Client: The site on TtgW, a putative HTH-type transcriptional regulator from Mycobacteroides, is mostly helical, with small and hydrophobic residues lying among charged ones. How does a minibinder cover such a surface while accommodating its charges?

The target is: MTPEAREQIVDAAAKLFAEQGIYATSMAQIAKTAGISRAWLYRNFDGRDPIVQAALARYSGQAAAMLTDADRRERSVEQAVIAVFCHLVTHGRRQRYIPEALAADPASVIGPAVIELQRYLVEQRAVLPEIQGRIAAEAIARLILSAITTTSITIDFDDPEAVAAFAQQILPRLLTAH

The starting binder, of 64 residues, is: NFVAAYVFHNTPRIRRSRGSRRRQLAFADDLARYAERRARQTGDEAERRENLRAIDELRRALRS

Predicted starting complex, target first:
Amino acid sequence: MTPEAREQIVDAAAKLFAEQGIYATSMAQIAKTAGISRAWLYRNFDGRDPIVQAALARYSGQAAAMLTDADRRERSVEQAVIAVFCHLVTHGRRQRYIPEALAADPASVIGPAVIELQRYLVEQRAVLPEIQGRIAAEAIARLILSAITTTSITIDFDDPEAVAAFAQQILPRLLTAH
Amino acid sequence: NFVAAYVFHNTPRIRRSRGSRRRQLAFADDLARYAERRARQTGDEAERRENLRAIDELRRALRS
């Protein structure tokens, strides 16, 4: 099993999931879209659910990559976290399968997301005391999850400008020492 | 099994991160603690083993 084969499969699957949803997508369709045999597909993933989890893992890892990217010059911790919030909410809601997959088992996905953000904030301790940083990380991760998975009421989470305004208003308060 | 999937797909990024090796390993330890907590809640020993195996592979990649 090679990383390239798994990435090729996840790419094909994510495209289909975005176009028609998870439940309308078969292993046969994924194999065809990826340009591989069904036998080869099953050697890498033993069903559709592991592929959904792999697609979510890649989506979630984009946020962590944004936080750790050495190319982001002179951004404050606050600005970096706001950028991550906006990216995840906007792109997560645009990709039909993301809200569905997150809502199906939020307990399984929330852990790594919180830990990634906690580690980032702890490493930037000049912003917050460690305990406050851990609480802020969990709060922010939970806000992102709910903003992706639930119906917009006051804030139009399908509008990137509204998402940005919300993040800019709320997240600095969570990132301020008490 | 999301923890294992997360580790598999994100190891290259974690290895390339600029933080100290100690901090990279601390991240792996946090994931292991979460995997243990989830296993206690679910009772799923197979999931626990898969997650911990993936985290051990991450640790090896970080130490190499």

Consultant: We can compare a ranked series of variants, each made from the best design so far, which we call the reference. All structures and outcomes here are computed, not measured.

Client: The first step is Arg13Lys/Tyr34Arg. In binder helix 1, Arg13 touches target Ala64 and Ala65 and forms a salt bridge with Glu116. In helix 2, Tyr34 lies against target Gly111, Pro112 and Ile115 and hydrogen-bonds to the Ala107 backbone. Does binding go down?

Consultant: Yes, predicted binding falls sharply, and the reference stays. The variant has no reliable placement on the target, and neither replacement can be blamed separately.

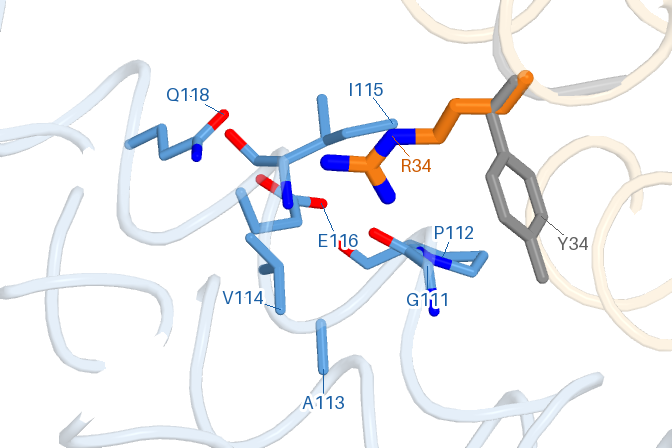
Tyr34Arg, laid onto the earlier design's pose, with the old side chain gray, the new one orange, and target residues including Gly111, Pro112 and Ile115 blue. Here and below, any dashes link polar atoms that lie close in one sampled model; the discussion ignores those that don't recur across predictions.

Client: Binder Asp30, in helix 2, touches target Ile115 and pairs with Arg119. Would Asp30Phe bind better or worse?

Consultant: Far worse than the reference, by prediction. No dependable bound arrangement emerges, possibly because a ring cannot replace the salt bridge.

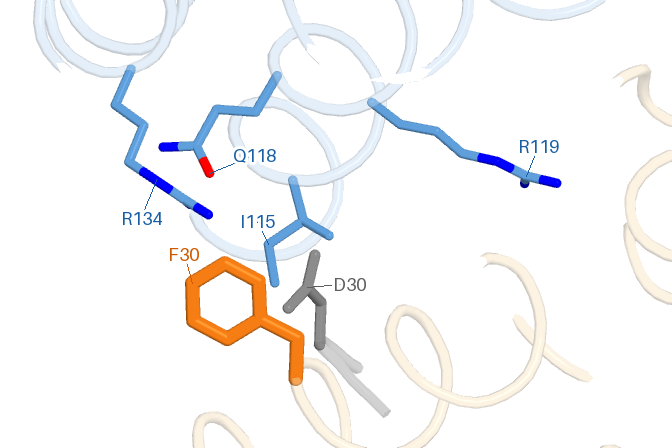
Asp30Phe beside target Ile115, Gln118, Arg119 and Arg134.

Client: Binder Phe8, in helix 1, rests on target Pro3 and Arg6. Is binding lost with Phe8Gln?

Consultant: No, it is predicted to be preserved, though the replacement is not kept. Glutamine only grazes target Arg6, suggesting that the ring's contacts contribute little.

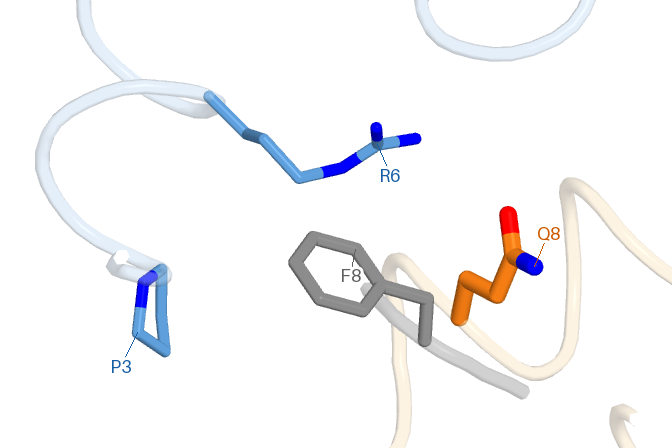
Phe8Gln beside target Pro3 and Arg6.

Client: Next door, binder His9 touches target Ala54 and Ala57. After His9Glu, does binding drop?

Consultant: No, predicted binding rises instead, and this becomes the reference. Glu9 keeps both alanine contacts and adds salt bridges to target Arg6 and Arg58, so a negative charge probably suits this positive corner. Elsewhere, binder Tyr34 loses contact with target Pro112.

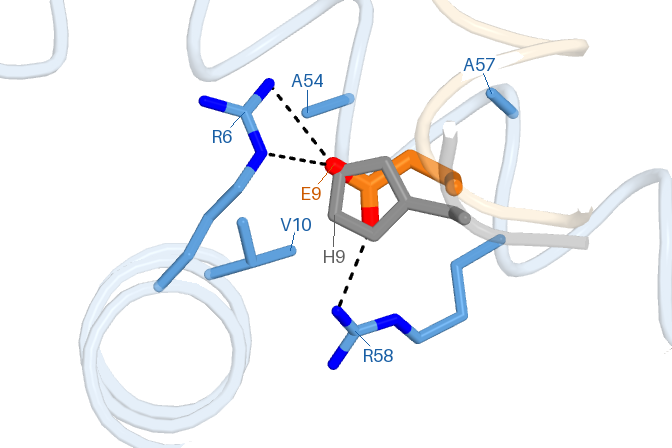
His9Glu among target Arg6, Ala54, Ala57 and Arg58.

Client: In helix 1, binder Ala5 touches target Gln53. Binder Tyr6 covers target Ala57, Ser60, Gly61 and Pro112 and hydrogen-bonds to Glu116. How would Ala5Val/Tyr6Thr compare with the reference?

Consultant: It is predicted to bind far worse, and its position on the target is uncertain. Losing the broad ring is a plausible cause, but this step does not separate the replacements.

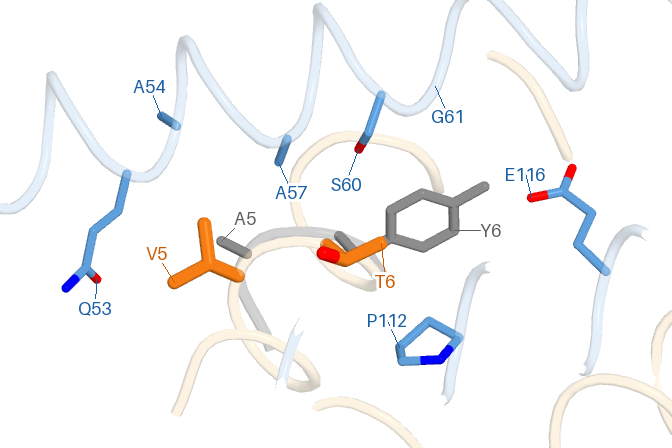
Ala5Val/Tyr6Thr near target Gln53, Ala57, Pro112 and Glu116.

Client: In helix 2, binder Arg23 just brushes target Arg119 and Glu123, while binder Arg38 pairs with target Asp105 and touches Ser108. Is binding lost with Arg23Ser/Arg38Lys?

Consultant: No, computed binding stays about level, and the reference is unchanged. Ser23 hydrogen-bonds to target Glu123, and Lys38 to target Ser108. These bonds may offset the missing salt bridge.

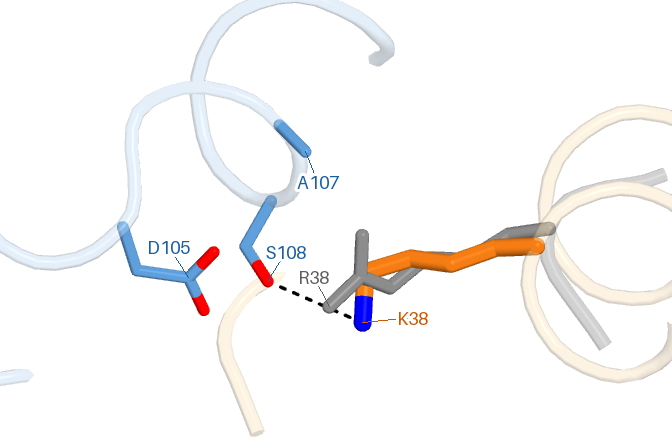
Arg38Lys beside target Asp105, Ala107 and Ser108.

Client: Also in helix 2, binder Phe27 lies on target Ile115, Glu116 and Arg119. Binder Tyr34 still meets target Gly111, Ile115 and the Ala107 backbone. Does binding go down after Phe27Leu/Tyr34His?

Consultant: No, it is predicted to go up, and both replacements join Glu9 in the reference. Leu27 retains target Glu116 and Arg119, while His34 retains target Gly111 and Ile115 without the backbone hydrogen bond. The contacts do not explain the gain, and neither replacement earns the credit alone.

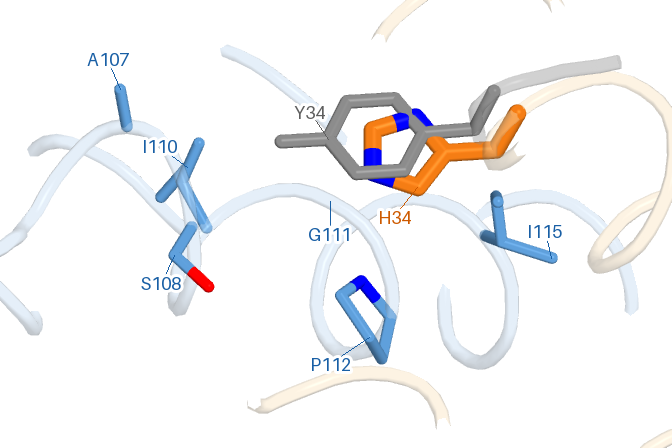
Tyr34His near target Ala107, Gly111 and Ile115.

Client: Binder Arg13 still reaches target Ala64, Ala65 and Glu116. Would Arg13Asn bind better or worse?

Consultant: Worse, in the prediction. Asn13 only skims target Ala65, and the binder loses the contacts of Tyr6 with target Ala57 and of Leu31 with target Ile115. The lost reach and charge probably outweigh a new salt bridge between binder Arg18 and target Asp71.

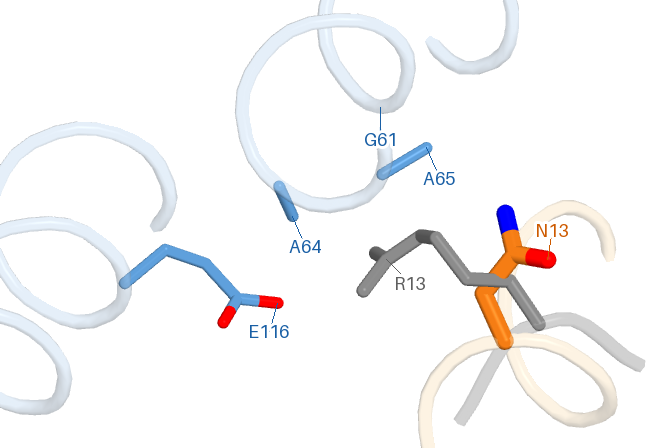
Arg13Asn near target Ala64, Ala65 and Glu116.

Client: In the reference, Arg18 sits in a binder loop close to target Arg72. Is binding lost with Arg18Pro?

Consultant: No, a gain is predicted, and Pro18 enters the reference. It rests against target Thr68, and binder Arg23 gains a backbone hydrogen bond with target Arg119. Removing repulsion between positive charges probably helps, and proline may also steady the loop.

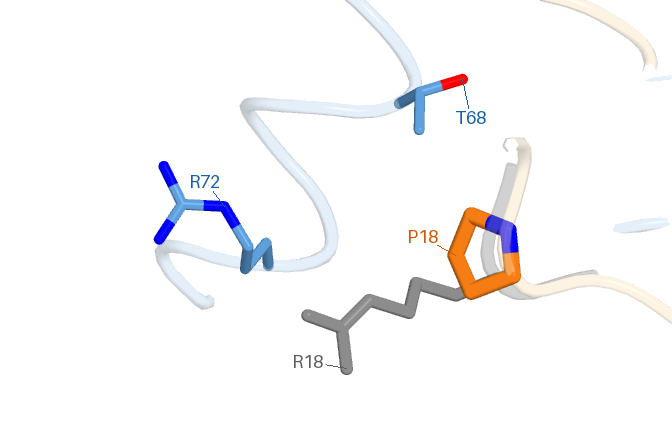
Arg18Pro beside target Thr68 and Arg72.

Client: Binder Leu27 touches target Glu116 and Arg119. Does binding fall after Leu27Tyr?

Consultant: Yes, a steep fall is predicted, although tyrosine adds contact with target Ile115 and a hydrogen bond to Glu116. Earlier references accommodate phenylalanine here, so the hydroxyl may be the trouble, perhaps costing more to remove from water than its bond repays.

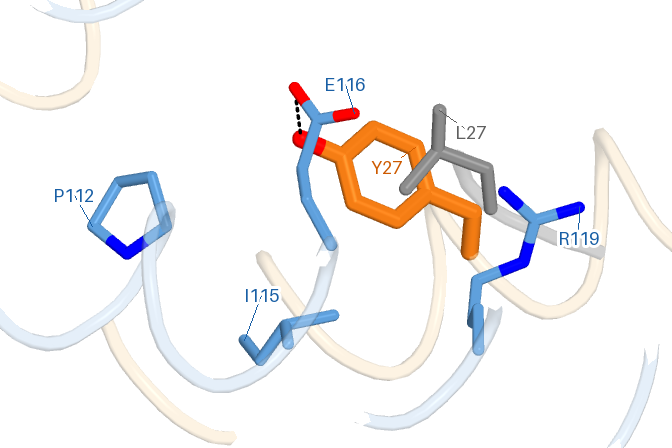
Leu27Tyr near target Ile115, Glu116 and Arg119.

Client: Binder Tyr6 still spans target Ala57, Ser60, Gly61, Pro112 and Glu116. Would Tyr6Thr alone be better or worse?

Consultant: Far worse in predicted binding, with no trustworthy placement. Threonine is probably too short to cover that surface and reach the glutamate. This replacement is therefore damaging even without Ala5Val.

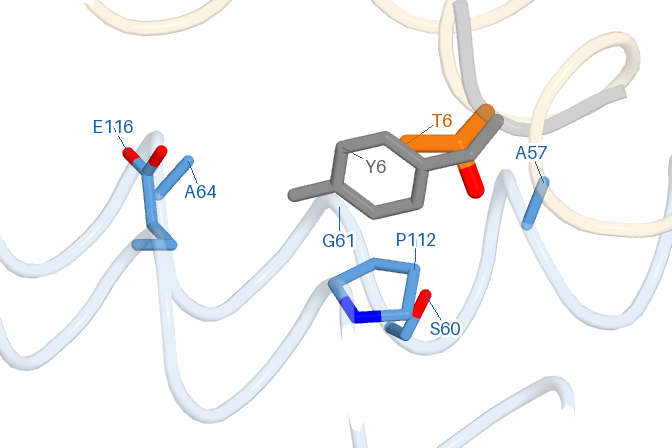
Tyr6Thr among target Ala57, Ser60, Gly61, Pro112 and Glu116.

Client: Binder Leu31, in helix 2, sits against target Pro112. Is binding lost with Leu31Met?

Consultant: Yes, modelled binding declines. Methionine touches both target Pro112 and Ile115, so the contacts offer no explanation. Its more flexible chain may cost more to hold in place.

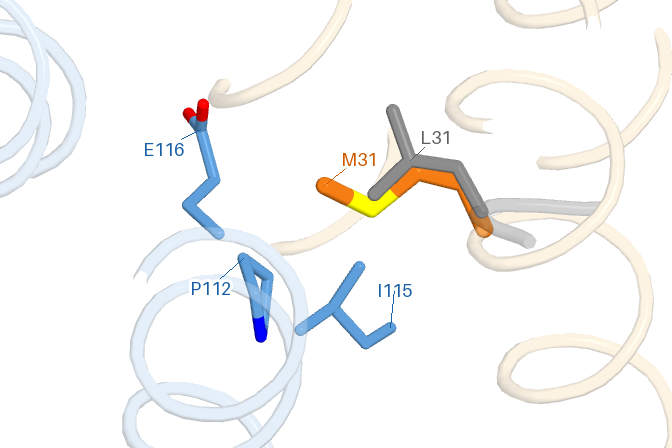
Leu31Met beside target Pro112, Ile115 and Glu116.

Client: Binder Asp30 still touches target Ile115 and pairs with Arg119. Does binding go down with Asp30Tyr?

Consultant: Yes, by a large predicted margin. Tyrosine keeps the contact with target Ile115 but loses the salt bridge. Together with Asp30Phe, this suggests that the charge matters, though ring bulk could also hurt.

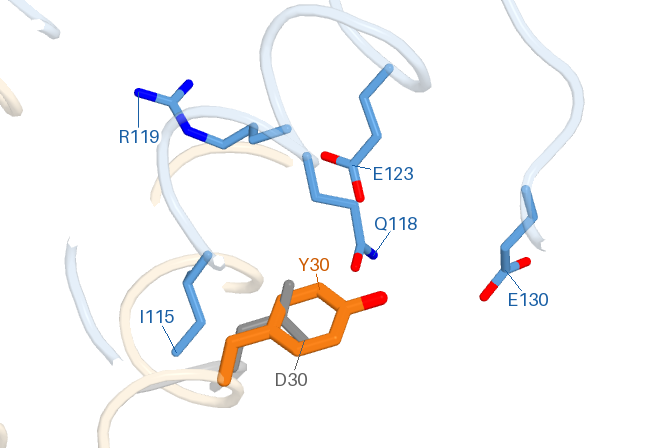
Asp30Tyr near target Ile115, Gln118 and Arg119.

Client: Returning to binder Leu27, against target Glu116 and Arg119, would Leu27Gln bind better or worse?

Consultant: Far worse than the reference, as computed. Glutamine touches target Arg119 and hydrogen-bonds to Glu116, while binder Arg23 loses its backbone bond. As with tyrosine, a polar group seems unwelcome here, perhaps because that glutamate already partners binder Tyr6 and Arg13.

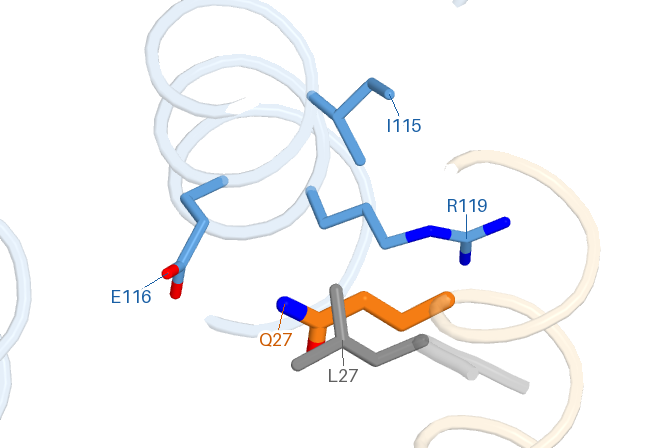
Leu27Gln beside target Ile115, Glu116 and Arg119.

Client: Binder Ala5 meets target Gln53, and binder Arg38 meets target Asp105 and Ser108. Is binding lost with Ala5Ser/Arg38Asn?

Consultant: Yes, it is expected to decline. Ser5 still touches target Gln53, but Asn38 makes no lasting contact, and binder Arg23 loses its backbone bond. The missing salt bridge to target Asp105 may contribute, though the replacements are not separated here.

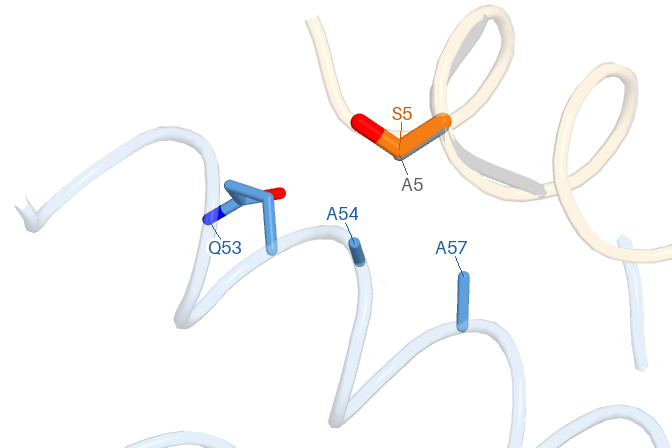
Ala5Ser beside target Gln53, Ala54 and Ala57.

Client: Arg38Lys alone keeps a positive charge where the binder meets target Asp105 and Ser108. Does binding drop?

Consultant: Yes, predicted binding drops. Lysine hydrogen-bonds to target Ser108 but forms no salt bridge with Asp105, so arginine's longer reach and forked tip probably matter. The level outcome of Arg23Ser/Arg38Lys may reflect compensation by Ser23 or the different reference.

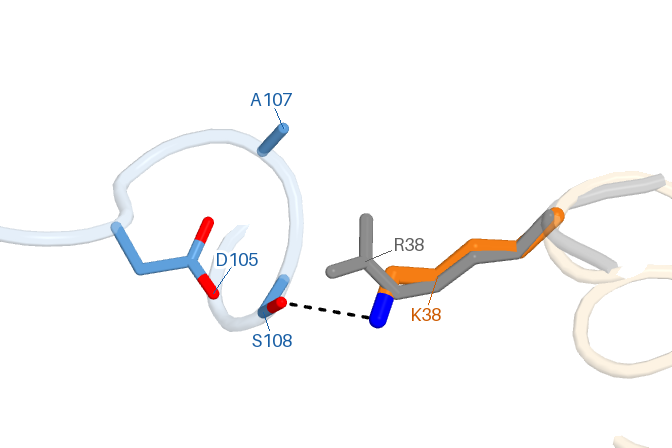
Arg38Lys near target Asp105, Ala107 and Ser108.

Client: Arg13His changes the binder residue that lies on target Ala64 and Ala65 and pairs with Glu116. Better or worse?

Consultant: The prediction is far worse. Histidine touches both target alanines and Thr68 and hydrogen-bonds to the alanine backbones, but the salt bridge is gone. Asparagine loses it too, which suggests that nearby contacts are a poor substitute.

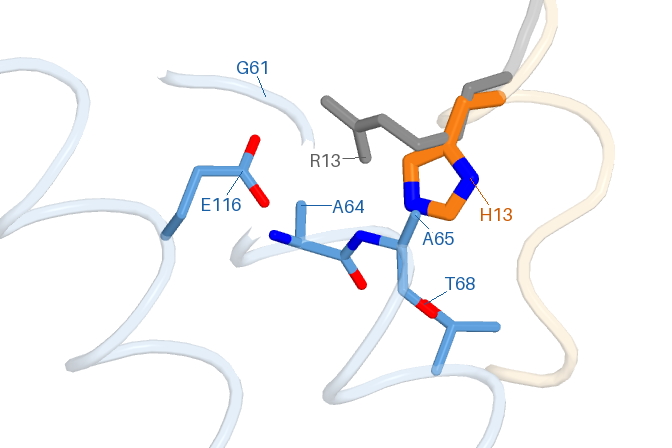
Arg13His among target Ala64, Ala65, Thr68 and Glu116.

Client: Binder Phe2, in helix 1, nestles among target Leu56, Ala57, Ser108, Val109 and Pro112. Is binding lost with Phe2Arg?

Consultant: Yes, computed binding weakens. Arginine retains only target Ser108 and Val109, although binder Tyr6 gains contact with target Ala113. A charged chain probably fits this largely hydrophobic patch less well than a ring.

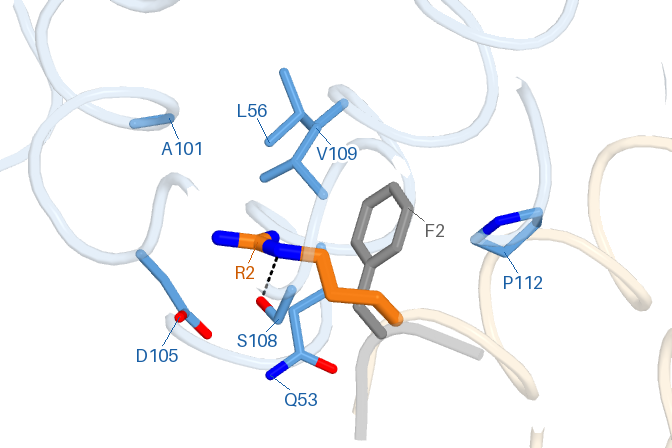
Phe2Arg near target Leu56, Ser108, Val109 and Pro112.

Client: Which design ranks best overall?

Consultant: The one carrying His9Glu/Arg18Pro/Phe27Leu/Tyr34His. It is predicted to bind far better than the start, with a confidently modelled interface.

Its sequence is: NFVAAYVFENTPRIRRSPGSRRRQLALADDLARHAERRARQTGDEAERRENLRAIDELRRALRS

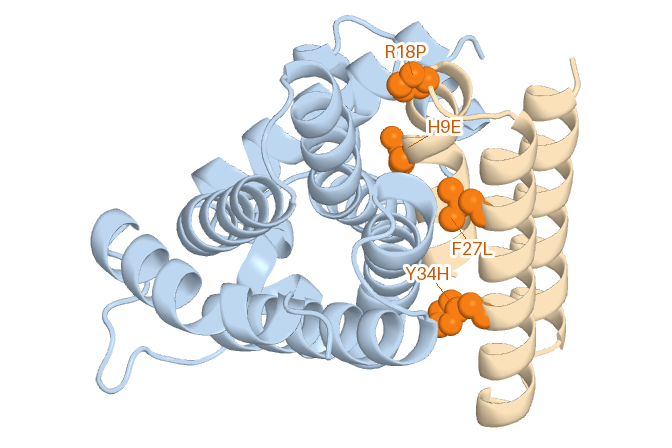
The whole final complex, with the target pale blue, the binder pale orange and the side chains changed by His9Glu/Arg18Pro/Phe27Leu/Tyr34His as orange spheres.

Client: What does this target want from a binder?

Consultant: The predictions favor an aromatic and hydrophobic core. On binder helix 1, Phe2 covers the patch around target Leu56 and Val109, and Tyr6 stretches from target Ala57 to Pro112 and Glu116. On helix 2, Leu27 lies along target Glu116 and Arg119, Leu31 on target Pro112, and His34 on target Gly111 and Ile115. The gain from Leu27 and His34 is established only for the pair.

Around that core, they favor matched charges: binder Glu9 by target Arg6 and Arg58, binder Arg13 with target Glu116, binder Asp30 with target Arg119, and binder Arg38 with target Asp105. In the binder loop, proline at 18 is preferred to a positive charge near target Arg72, while binder position 8 tolerates glutamine.

They disfavor shortening the binder's arginines at 13 and 38, trading its rings at 2 and 6 for charged or small residues, and placing polar groups at 27, methionine at 31 or aromatics at 30. An extra contact or hydrogen bond does not by itself improve predicted binding, especially when a salt bridge is given up for it.